Substitutions in a minibinder for a diguanylate cyclase

The target is a diguanylate cyclase from Chromatiaceae.

Target sequence: MLDIELIRCKRYDLVCCLAELKIDSIDDLRATHGQIAAEAVLMQCGVRLATIIRGCDMLGRLDGERFGLILPRTSLQHGIIAVERIRAILAATSLGLPDSDERVQVSLSIGIAALQETIPERKHLQQLAHRRLERALQAGRGQLVAEAS

Starting binder: MLLFDPEFMRRLLEALRFSPAALELAFEYHESIREAGGDPALQEERRREFERRFYEFLQSPEYRRERAR

Predicted starting complex, target first:
């Protein structure tokens, strides 16, 4: 029979966040400069993000346009601080375009959710983060959404 | 300092939906990176080990039982 107190202690140790990130202007960039330029900007953004995050954080592209960021052992409050720092740094960064001396500034829309928010109802963590990303995009972009709705 | 492969990320996110064992692997990775003390070569080794252990876990009876629920 499982020790209820051990189960409670394990739950408290299971802090993790998931964020979904999207470059606000990626569709406009693709339309204006083409798919190769859009992919180059996505790659540069990914490299910059990987430089900013902790070594234990797990960053990767989820599809052609979104990044997934897993923050192990990170509370929602600390996760919000981390992704807001990422958003601010990226907003202050310019990225280069292939075949040109032109540079562009980008902004990120971010949805973040914590594993603790899925308990006890066993909600789907990625779906929460994704819905919050979608709300950030609809709310005028360049925003972080971390609250339920 | 490379991005995780999109397929790896997809599989990890799927496992984290329902597998406490997958979360434990992610926490072990977190600790192994912290123990590497900022050494880039050691961190890369720990990352490769994590990727390998995770793919092995996906083939384990434990994961298959968790997924079947």
């Amino acid at each position: 029979m499982l020790d209820i107190e051990l189960i409670r202690c394990k739950r408290y140790d299971l802090v993790c966040c998931l964020a979904e990130l999207k470059i606000d202007s990626i569709d406009d960039l693709r339309a204006t400069h083409g798919q190769i330029a859009a992919e180059a900007v996505l790659m540069q953004c990914g490299v910059r993000l990987a430089t900013i995050i902790r070594g234990c954080d797990m960053l990767g592209r989820l599809d052609g346009e979104r990044f997934g960021l897993i923050l192990p052992r990170t509370s929602l409050q600390h996760g919000i601080i981390a992704v807001e720092r990422i958003r601010a740094i990226l907003a202050a960064t310019s990225l280069g375009l292939p075949d040109s001396d032109e540079r562009v500034q980008v902004s990120l829309s971010i949805g973040i959710a914590a594993l603790q928010e899925t308990i006890p109802e066993r909600k789907h963590l990625q779906q929460l983060a994704h819905r919050r990303l979608e709300r950030a995009l609809q709310a005028g972009r360049g925003q972080l959404v971390a609250e339920a709705s | 300092m490379l991005l995780f492969d999109p397929e790896f990320m997809r599989r990890l996110l799927e496992a984290l939906r329902f597998s406490p064992a997958a979360l434990e692997l992610a926490f072990e990775y977190h600790e192994s990176i912290r123990e590497a003390g900022g050494d880039p070569a050691l961190q890369e080794e720990r990352r490769r080990e994590f990727e390998r252990r995770f793919y092995e876990f996906l083939q384990s009876p434990e994961y298959r039982r968790e997924r079947a629920r």

All structures and binding effects here are model predictions, so experiments might show something different.

1. Problem: Binder loop residue F4 lies against target M58 and L59, sharing a backbone hydrogen bond with L59, while E31 in helix 2 grazes target R73. Should F4→Q + E31→Y be avoided? Solution: Yes, predicted binding drops sharply against the starting design, our first reference. No reliable pose emerges. Losing the nonpolar ring may matter, but neither substitution is tested alone.

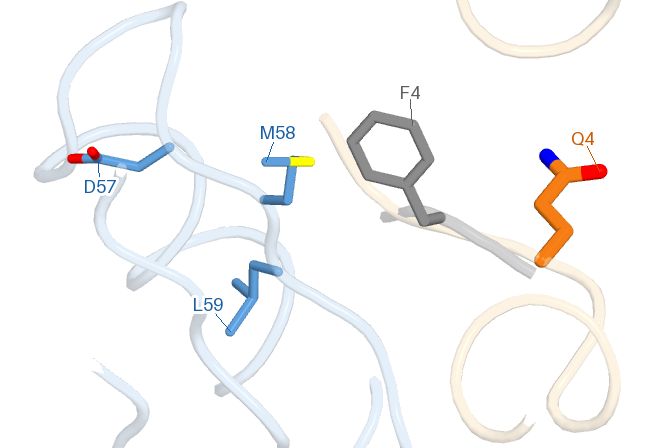
F4→Q overlaid on the reference pose near target D57, M58 and L59, with the old side chain gray, the new one orange and target residues blue. Throughout, dashed lines are the polar contacts of just the one model drawn; the text goes by what most predictions agree on, which may be fewer bonds.

2. Problem: Binder L12 in helix 1 touches target I70. Y29 in helix 2 meets target C56 and M58 and hydrogen-bonds to the G55 backbone. What does L12→W + Y29→K do to the interaction? Solution: It greatly loosens the modelled interaction. The binder's placement becomes uncertain. Tryptophan may be too bulky here, and lysine may replace an aromatic surface poorly.

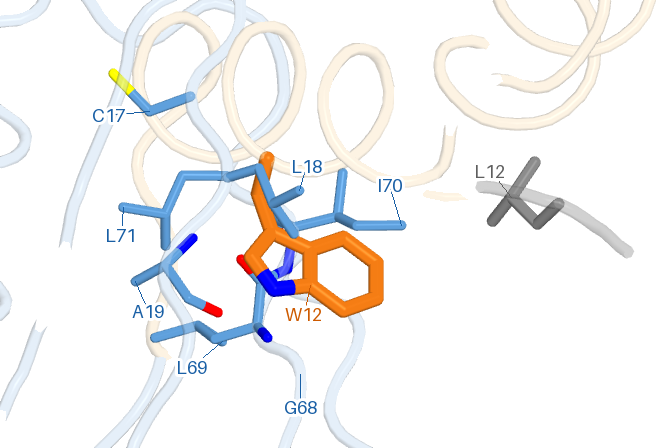
L12→W overlaid on the reference pose near target L18 and I70.

3. Problem: In binder helix 2, F27 rests on target D13, L14, P72 and R73, and Y29 on G55, C56 and M58. Does F27→D + Y29→K hurt binding? Solution: Yes, predicted binding suffers badly. D27 keeps only R73, and binder H30 loses target P72. K29 still touches M58 and bonds to the G55 and C56 backbones, which apparently cannot make up for the lost aromatic packing.

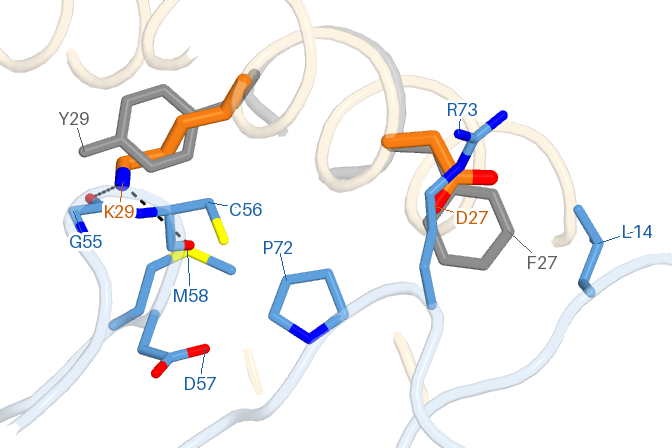
F27→D + Y29→K with target G55, C56, M58, P72 and R73.

4. Problem: Binder R17 in helix 1 has no stable partner, and A26 in helix 2 brushes target M58 and P72. Does R17→L + A26→K make the binder stick better? Solution: No, predicted binding is much worse. No dependable pose shows why, though a long, charged lysine may fit badly beside those nonpolar residues.

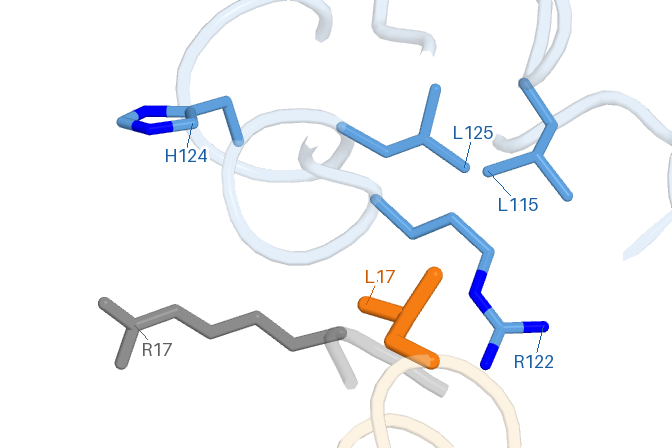
R17→L near target L115, R122, H124 and L125.

5. Problem: Binder F27 covers target D13, L14, P72 and R73, while H30, a helical turn along, meets C56, P72 and R73. Should F27→L + H30→M be avoided? Solution: Yes, computed binding falls steeply. The variant has no well-defined pose, possibly because the surface around P72 and R73 prefers flat rings.

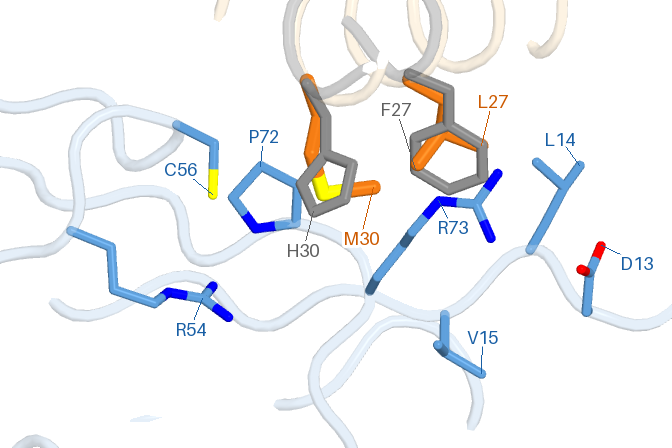
F27→L + H30→M beside target L14, C56, P72 and R73.

6. Problem: In binder helix 2, P20 makes no lasting contact, and I33 leans on target G55 and C56. What does P20→D + I33→S do to the interaction? Solution: It tightens the predicted interaction, and this variant becomes the reference. D20 forms a salt bridge with target R122, and S33 hydrogen-bonds to the G55 and C56 backbones. Both give polar groups on target loops a partner, so either could explain the gain.

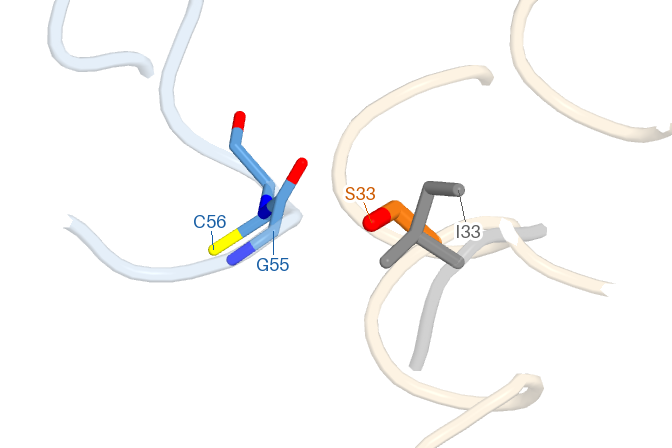
I33→S next to target G55 and C56.

7. Problem: Binder loop residue L3 nestles against target G46, L59, G60 and F67, while F18 in helix 1 skims target R122. Does L3→W + F18→D hurt binding? Solution: Yes, it hurts modelled binding. W3 adds target M43, V47 and R61 but loses F67, binder F4 stops packing against L59, and D18 finds no steady partner. The larger ring may spread further yet fit less well.

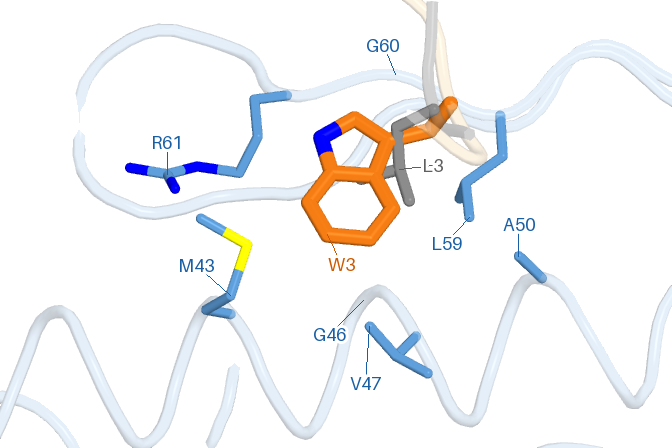
L3→W among target M43, G46, V47, L59 and R61.

8. Problem: Binder L23 in helix 2 sits against target L14 and C16. Does L23→A make the binder stick better? Solution: No, predicted binding is far worse. Alanine only just reaches target L14 and R122. As the sole change, it suggests that this nonpolar patch needs a longer side chain to cover it.

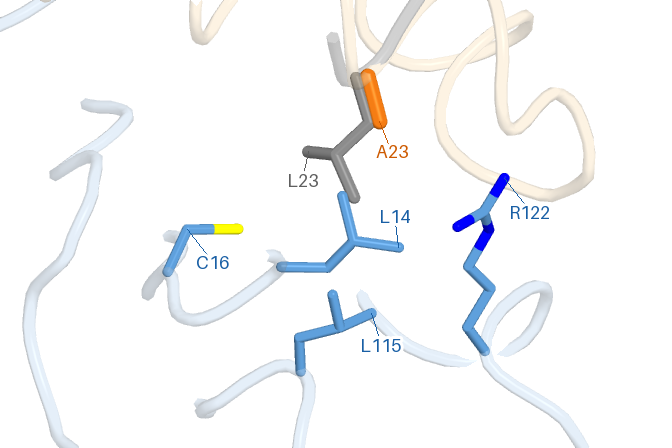
L23→A facing target L14, C16, L115 and R122.

9. Problem: Binder F4 lies along target M58 and L59, and D20 pairs with target R122. Should F4→W + D20→H be avoided? Solution: Yes, expected binding drops. W4 keeps the old contacts, but H20 trades the salt bridge for contact with target L14, and binder S33 loses its bond to target G55. The missing charge pair is a plausible cause.

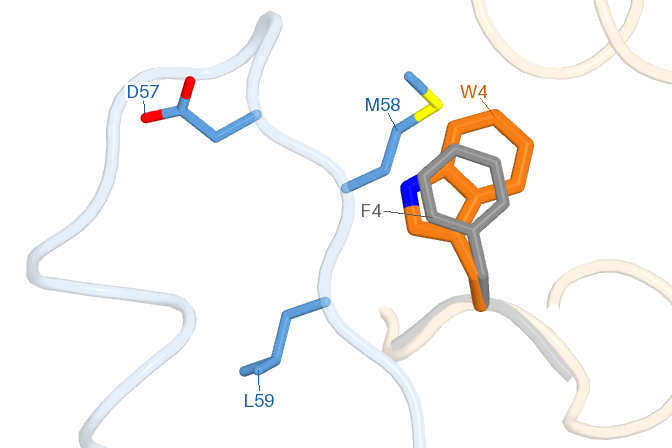
F4→W beside target D57, M58 and L59.

10. Problem: In binder helix 1, L13 touches target L18, I70 and Q126, and R17 now rests on target K123. What does L13→M + R17→F do to the interaction? Solution: It loosens the computed interaction. M13 adds target L62 and G68, and F17 adds H124, so the contacts alone do not explain the decline.

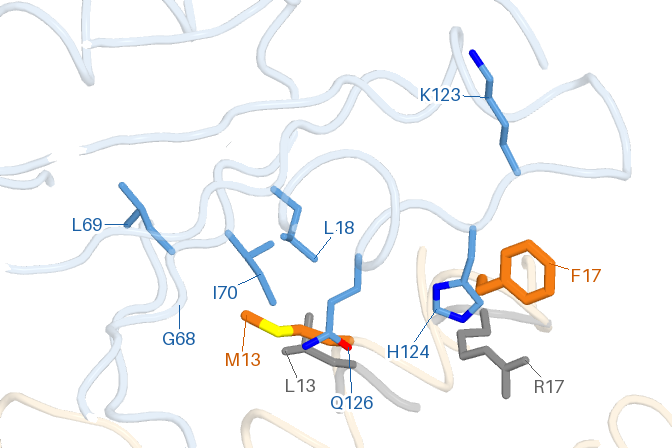
L13→M + R17→F with target L18, I70, K123, H124 and Q126.

11. Problem: Binder L13 meets target L18, I70 and Q126, while D20 holds target R122. Does L13→F + D20→F hurt binding? Solution: Yes, predicted binding is hurt severely. F13 adds target L62, G68 and L69, and F20 touches E5, C9, L14 and R122. The salt bridge disappears, as does binder S33's bond to target C56. Those losses, or crowding, may outweigh the broader contact.

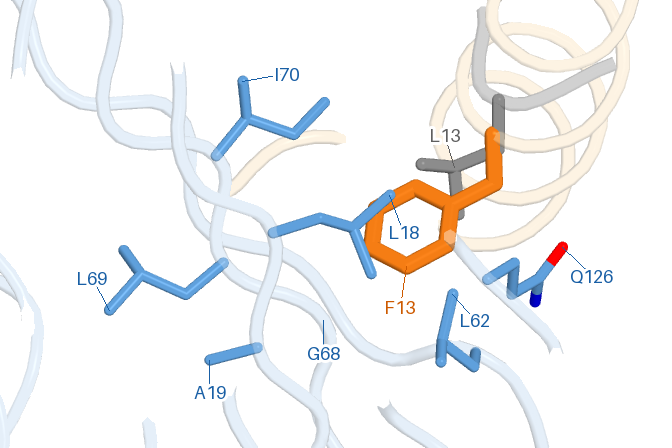
L13→F among target L18, L62, G68, I70 and Q126.

12. Problem: In the binder's opening loop, M1 has no regular partner, while L3 contacts target G46, L59, G60 and F67. Does M1→F + L3→N make the binder stick better? Solution: No, modelled binding gets worse. F1 merely grazes target V47 and A50, and N3 hydrogen-bonds to the D57 and L59 backbones. Binder L2 takes over some of L3's packing, but F4 and M9 lose theirs with L59, suggesting an unfavorable loop shift.

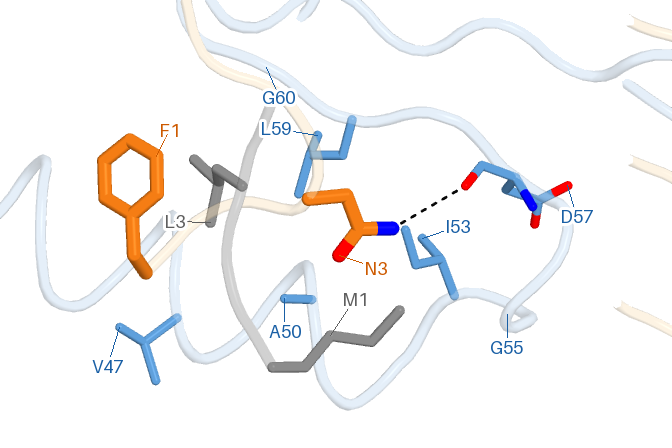
M1→F + L3→N near target V47, A50, D57 and L59.

13. Problem: Binder A26 lightly touches target M58 and P72, and F27 now covers target L14, V15, P72 and R73. Should A26→F + F27→L be avoided? Solution: Yes, predicted binding plunges. No trustworthy pose remains. Every variant enlarging A26 or replacing F27 fares very poorly, hinting at a snug fit, though each carries two substitutions.

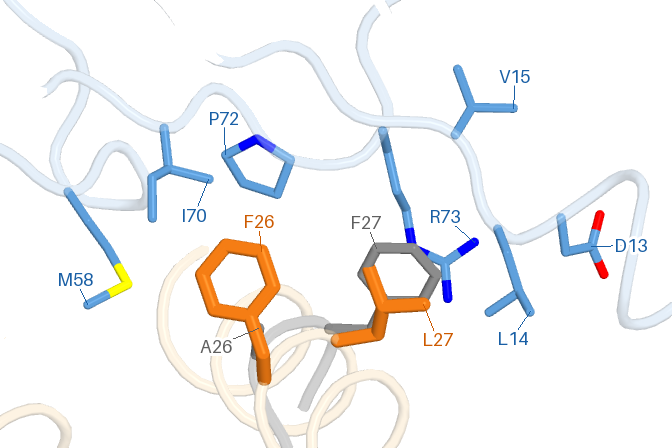
A26→F + F27→L beside target L14, V15, M58, P72 and R73.

14. Problem: Binder P6 in helix 1 rests on target R61, and L23 on target L14 and C16. What does P6→A + L23→I do to the interaction? Solution: It weakens the predicted interaction. A6 hardly reaches R61, and I23 swaps C16 for R122. Binder F18 gains a backbone bond to R122, while S33 loses its bond to target G55. Poorer packing at either substituted site could be responsible.

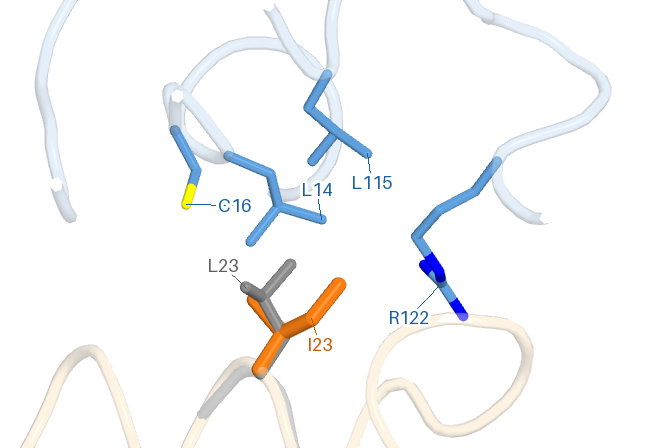
L23→I facing target L14, C16 and R122.

15. Problem: Binder F4 contacts target M58 and L59, while F18 brushes target R122. Does F4→L + F18→V hurt binding? Solution: Yes, computed binding suffers. Both positions keep their partners, but binder M9 loses target L59 and S33 loses its bond to G55. The smaller side chains may subtly change how the binder sits.

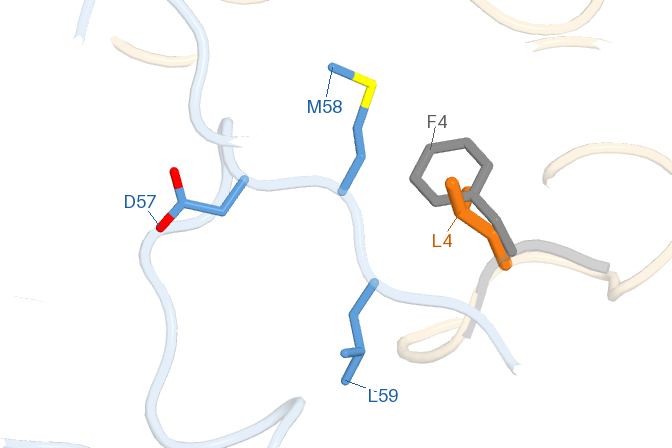
F4→L alongside target D57, M58 and L59.

16. Problem: Binder L13 lies against target L18, I70 and Q126, and F18 skims target R122. Does L13→V + F18→L make the binder stick better? Solution: No, predicted binding stays roughly level, and the reference stands. Both positions retain their contacts, while binder M9 gains target M58 and L23 gains L115. A smaller, branched side chain seems tolerated at 13.

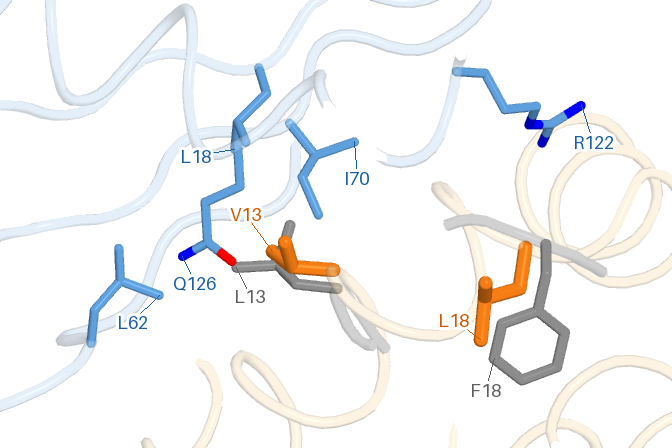
L13→V + F18→L with target L18, I70, R122 and Q126.

17. Problem: Binder L13 still faces target L18, I70 and Q126. Should L13→I be avoided? Solution: No, it boosts predicted binding and joins the reference. I13 has the same partners, and binder F4 even loses its packing with target L59, so the contacts do not explain the gain. Isoleucine branches closer to the backbone, which may match these target strands better without adding bulk.

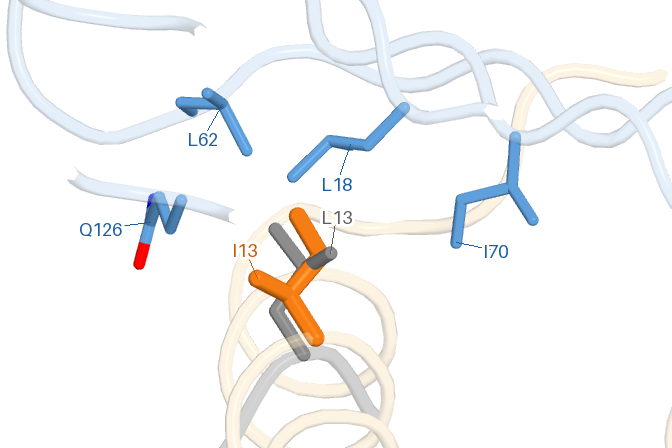
L13→I among target L18, L62, I70 and Q126.

18. Problem: Binder M1 lacks a steady contact, while R17 now leans on target K123 and hydrogen-bonds to its backbone. What does M1→S + R17→E do to the interaction? Solution: It tightens the modelled interaction, and both substitutions enter the reference. S1 remains unengaged. E17 touches target H124 and L125, bonds to the L125 backbone, and bonds through its own backbone to R122. Binder L3, L12 and L23 also gain packing. E17 looks the likelier contributor, although it is not tested alone.

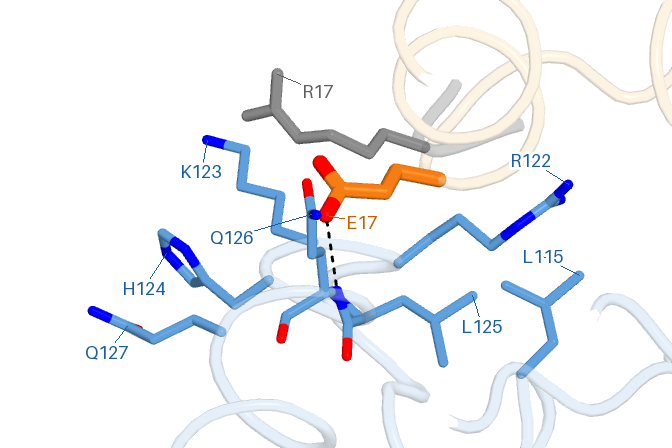
R17→E near target R122, K123, H124 and L125.

19. Problem: Binder F4 rests on target M58 and shares a backbone hydrogen bond with L59. Does F4→W alone hurt binding? Solution: No, predicted binding is essentially unchanged, and the reference keeps F4. W4 adds packing with L59, while binder L3 loses target G60 and Q43 loses its bond to G55. This points toward D20→H as the liability in variant 9, though the reference has since changed.

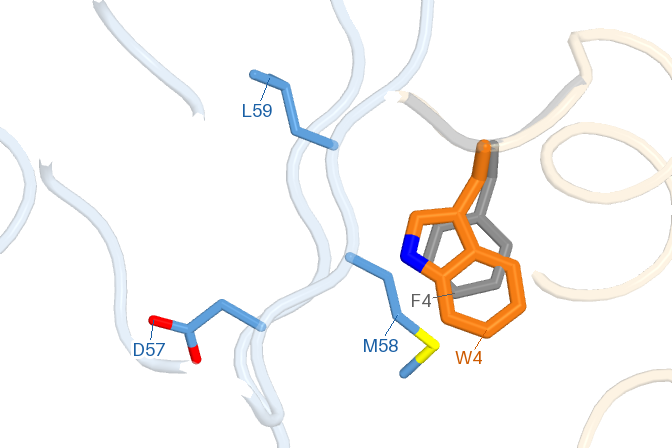
F4→W next to target D57, M58 and L59.

The best design is variant 18, carrying M1→S + L13→I + R17→E + P20→D + I33→S. It has a confidently modelled interface and is predicted to bind far better than the start.

Final binder: SLLFDPEFMRRLIEALEFSDAALELAFEYHESSREAGGDPALQEERRREFERRFYEFLQSPEYRRERAR

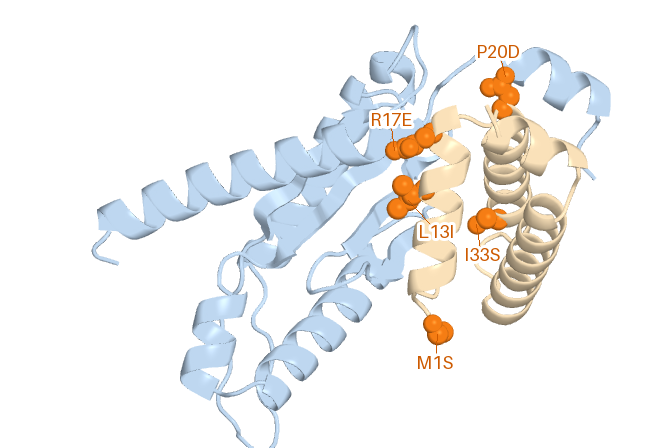
The final complex, with the target pale blue, the binder pale orange and side chains that differ from the start as orange spheres.

For this target, the predictions favor a closely fitted nonpolar core. Binder L3, F4, M9, L12, I13 and F50 cover the target strands around L18, M58, L59 and I70. Position 4 accepts phenylalanine or tryptophan, and isoleucine does best at 13. In helix 2, the favored arrangement keeps leucine at 23 against target L14 and C16, a small residue at 26, and rings at 27, 29 and 30 around target C56, M58, P72 and R73.

Around that core, the predictions favor polar partners: aspartate at binder position 20 for target R122, glutamate at 17 for the L125 backbone, and serine at 33 for the C56 backbone. They argue against shrinking L23, making core residues polar, giving up the salt bridge, or adding bulk simply to touch more of the target. Only L23→A, L13→I and F4→W are tested alone, so the other preferences are inferred from paired substitutions and modelled contacts.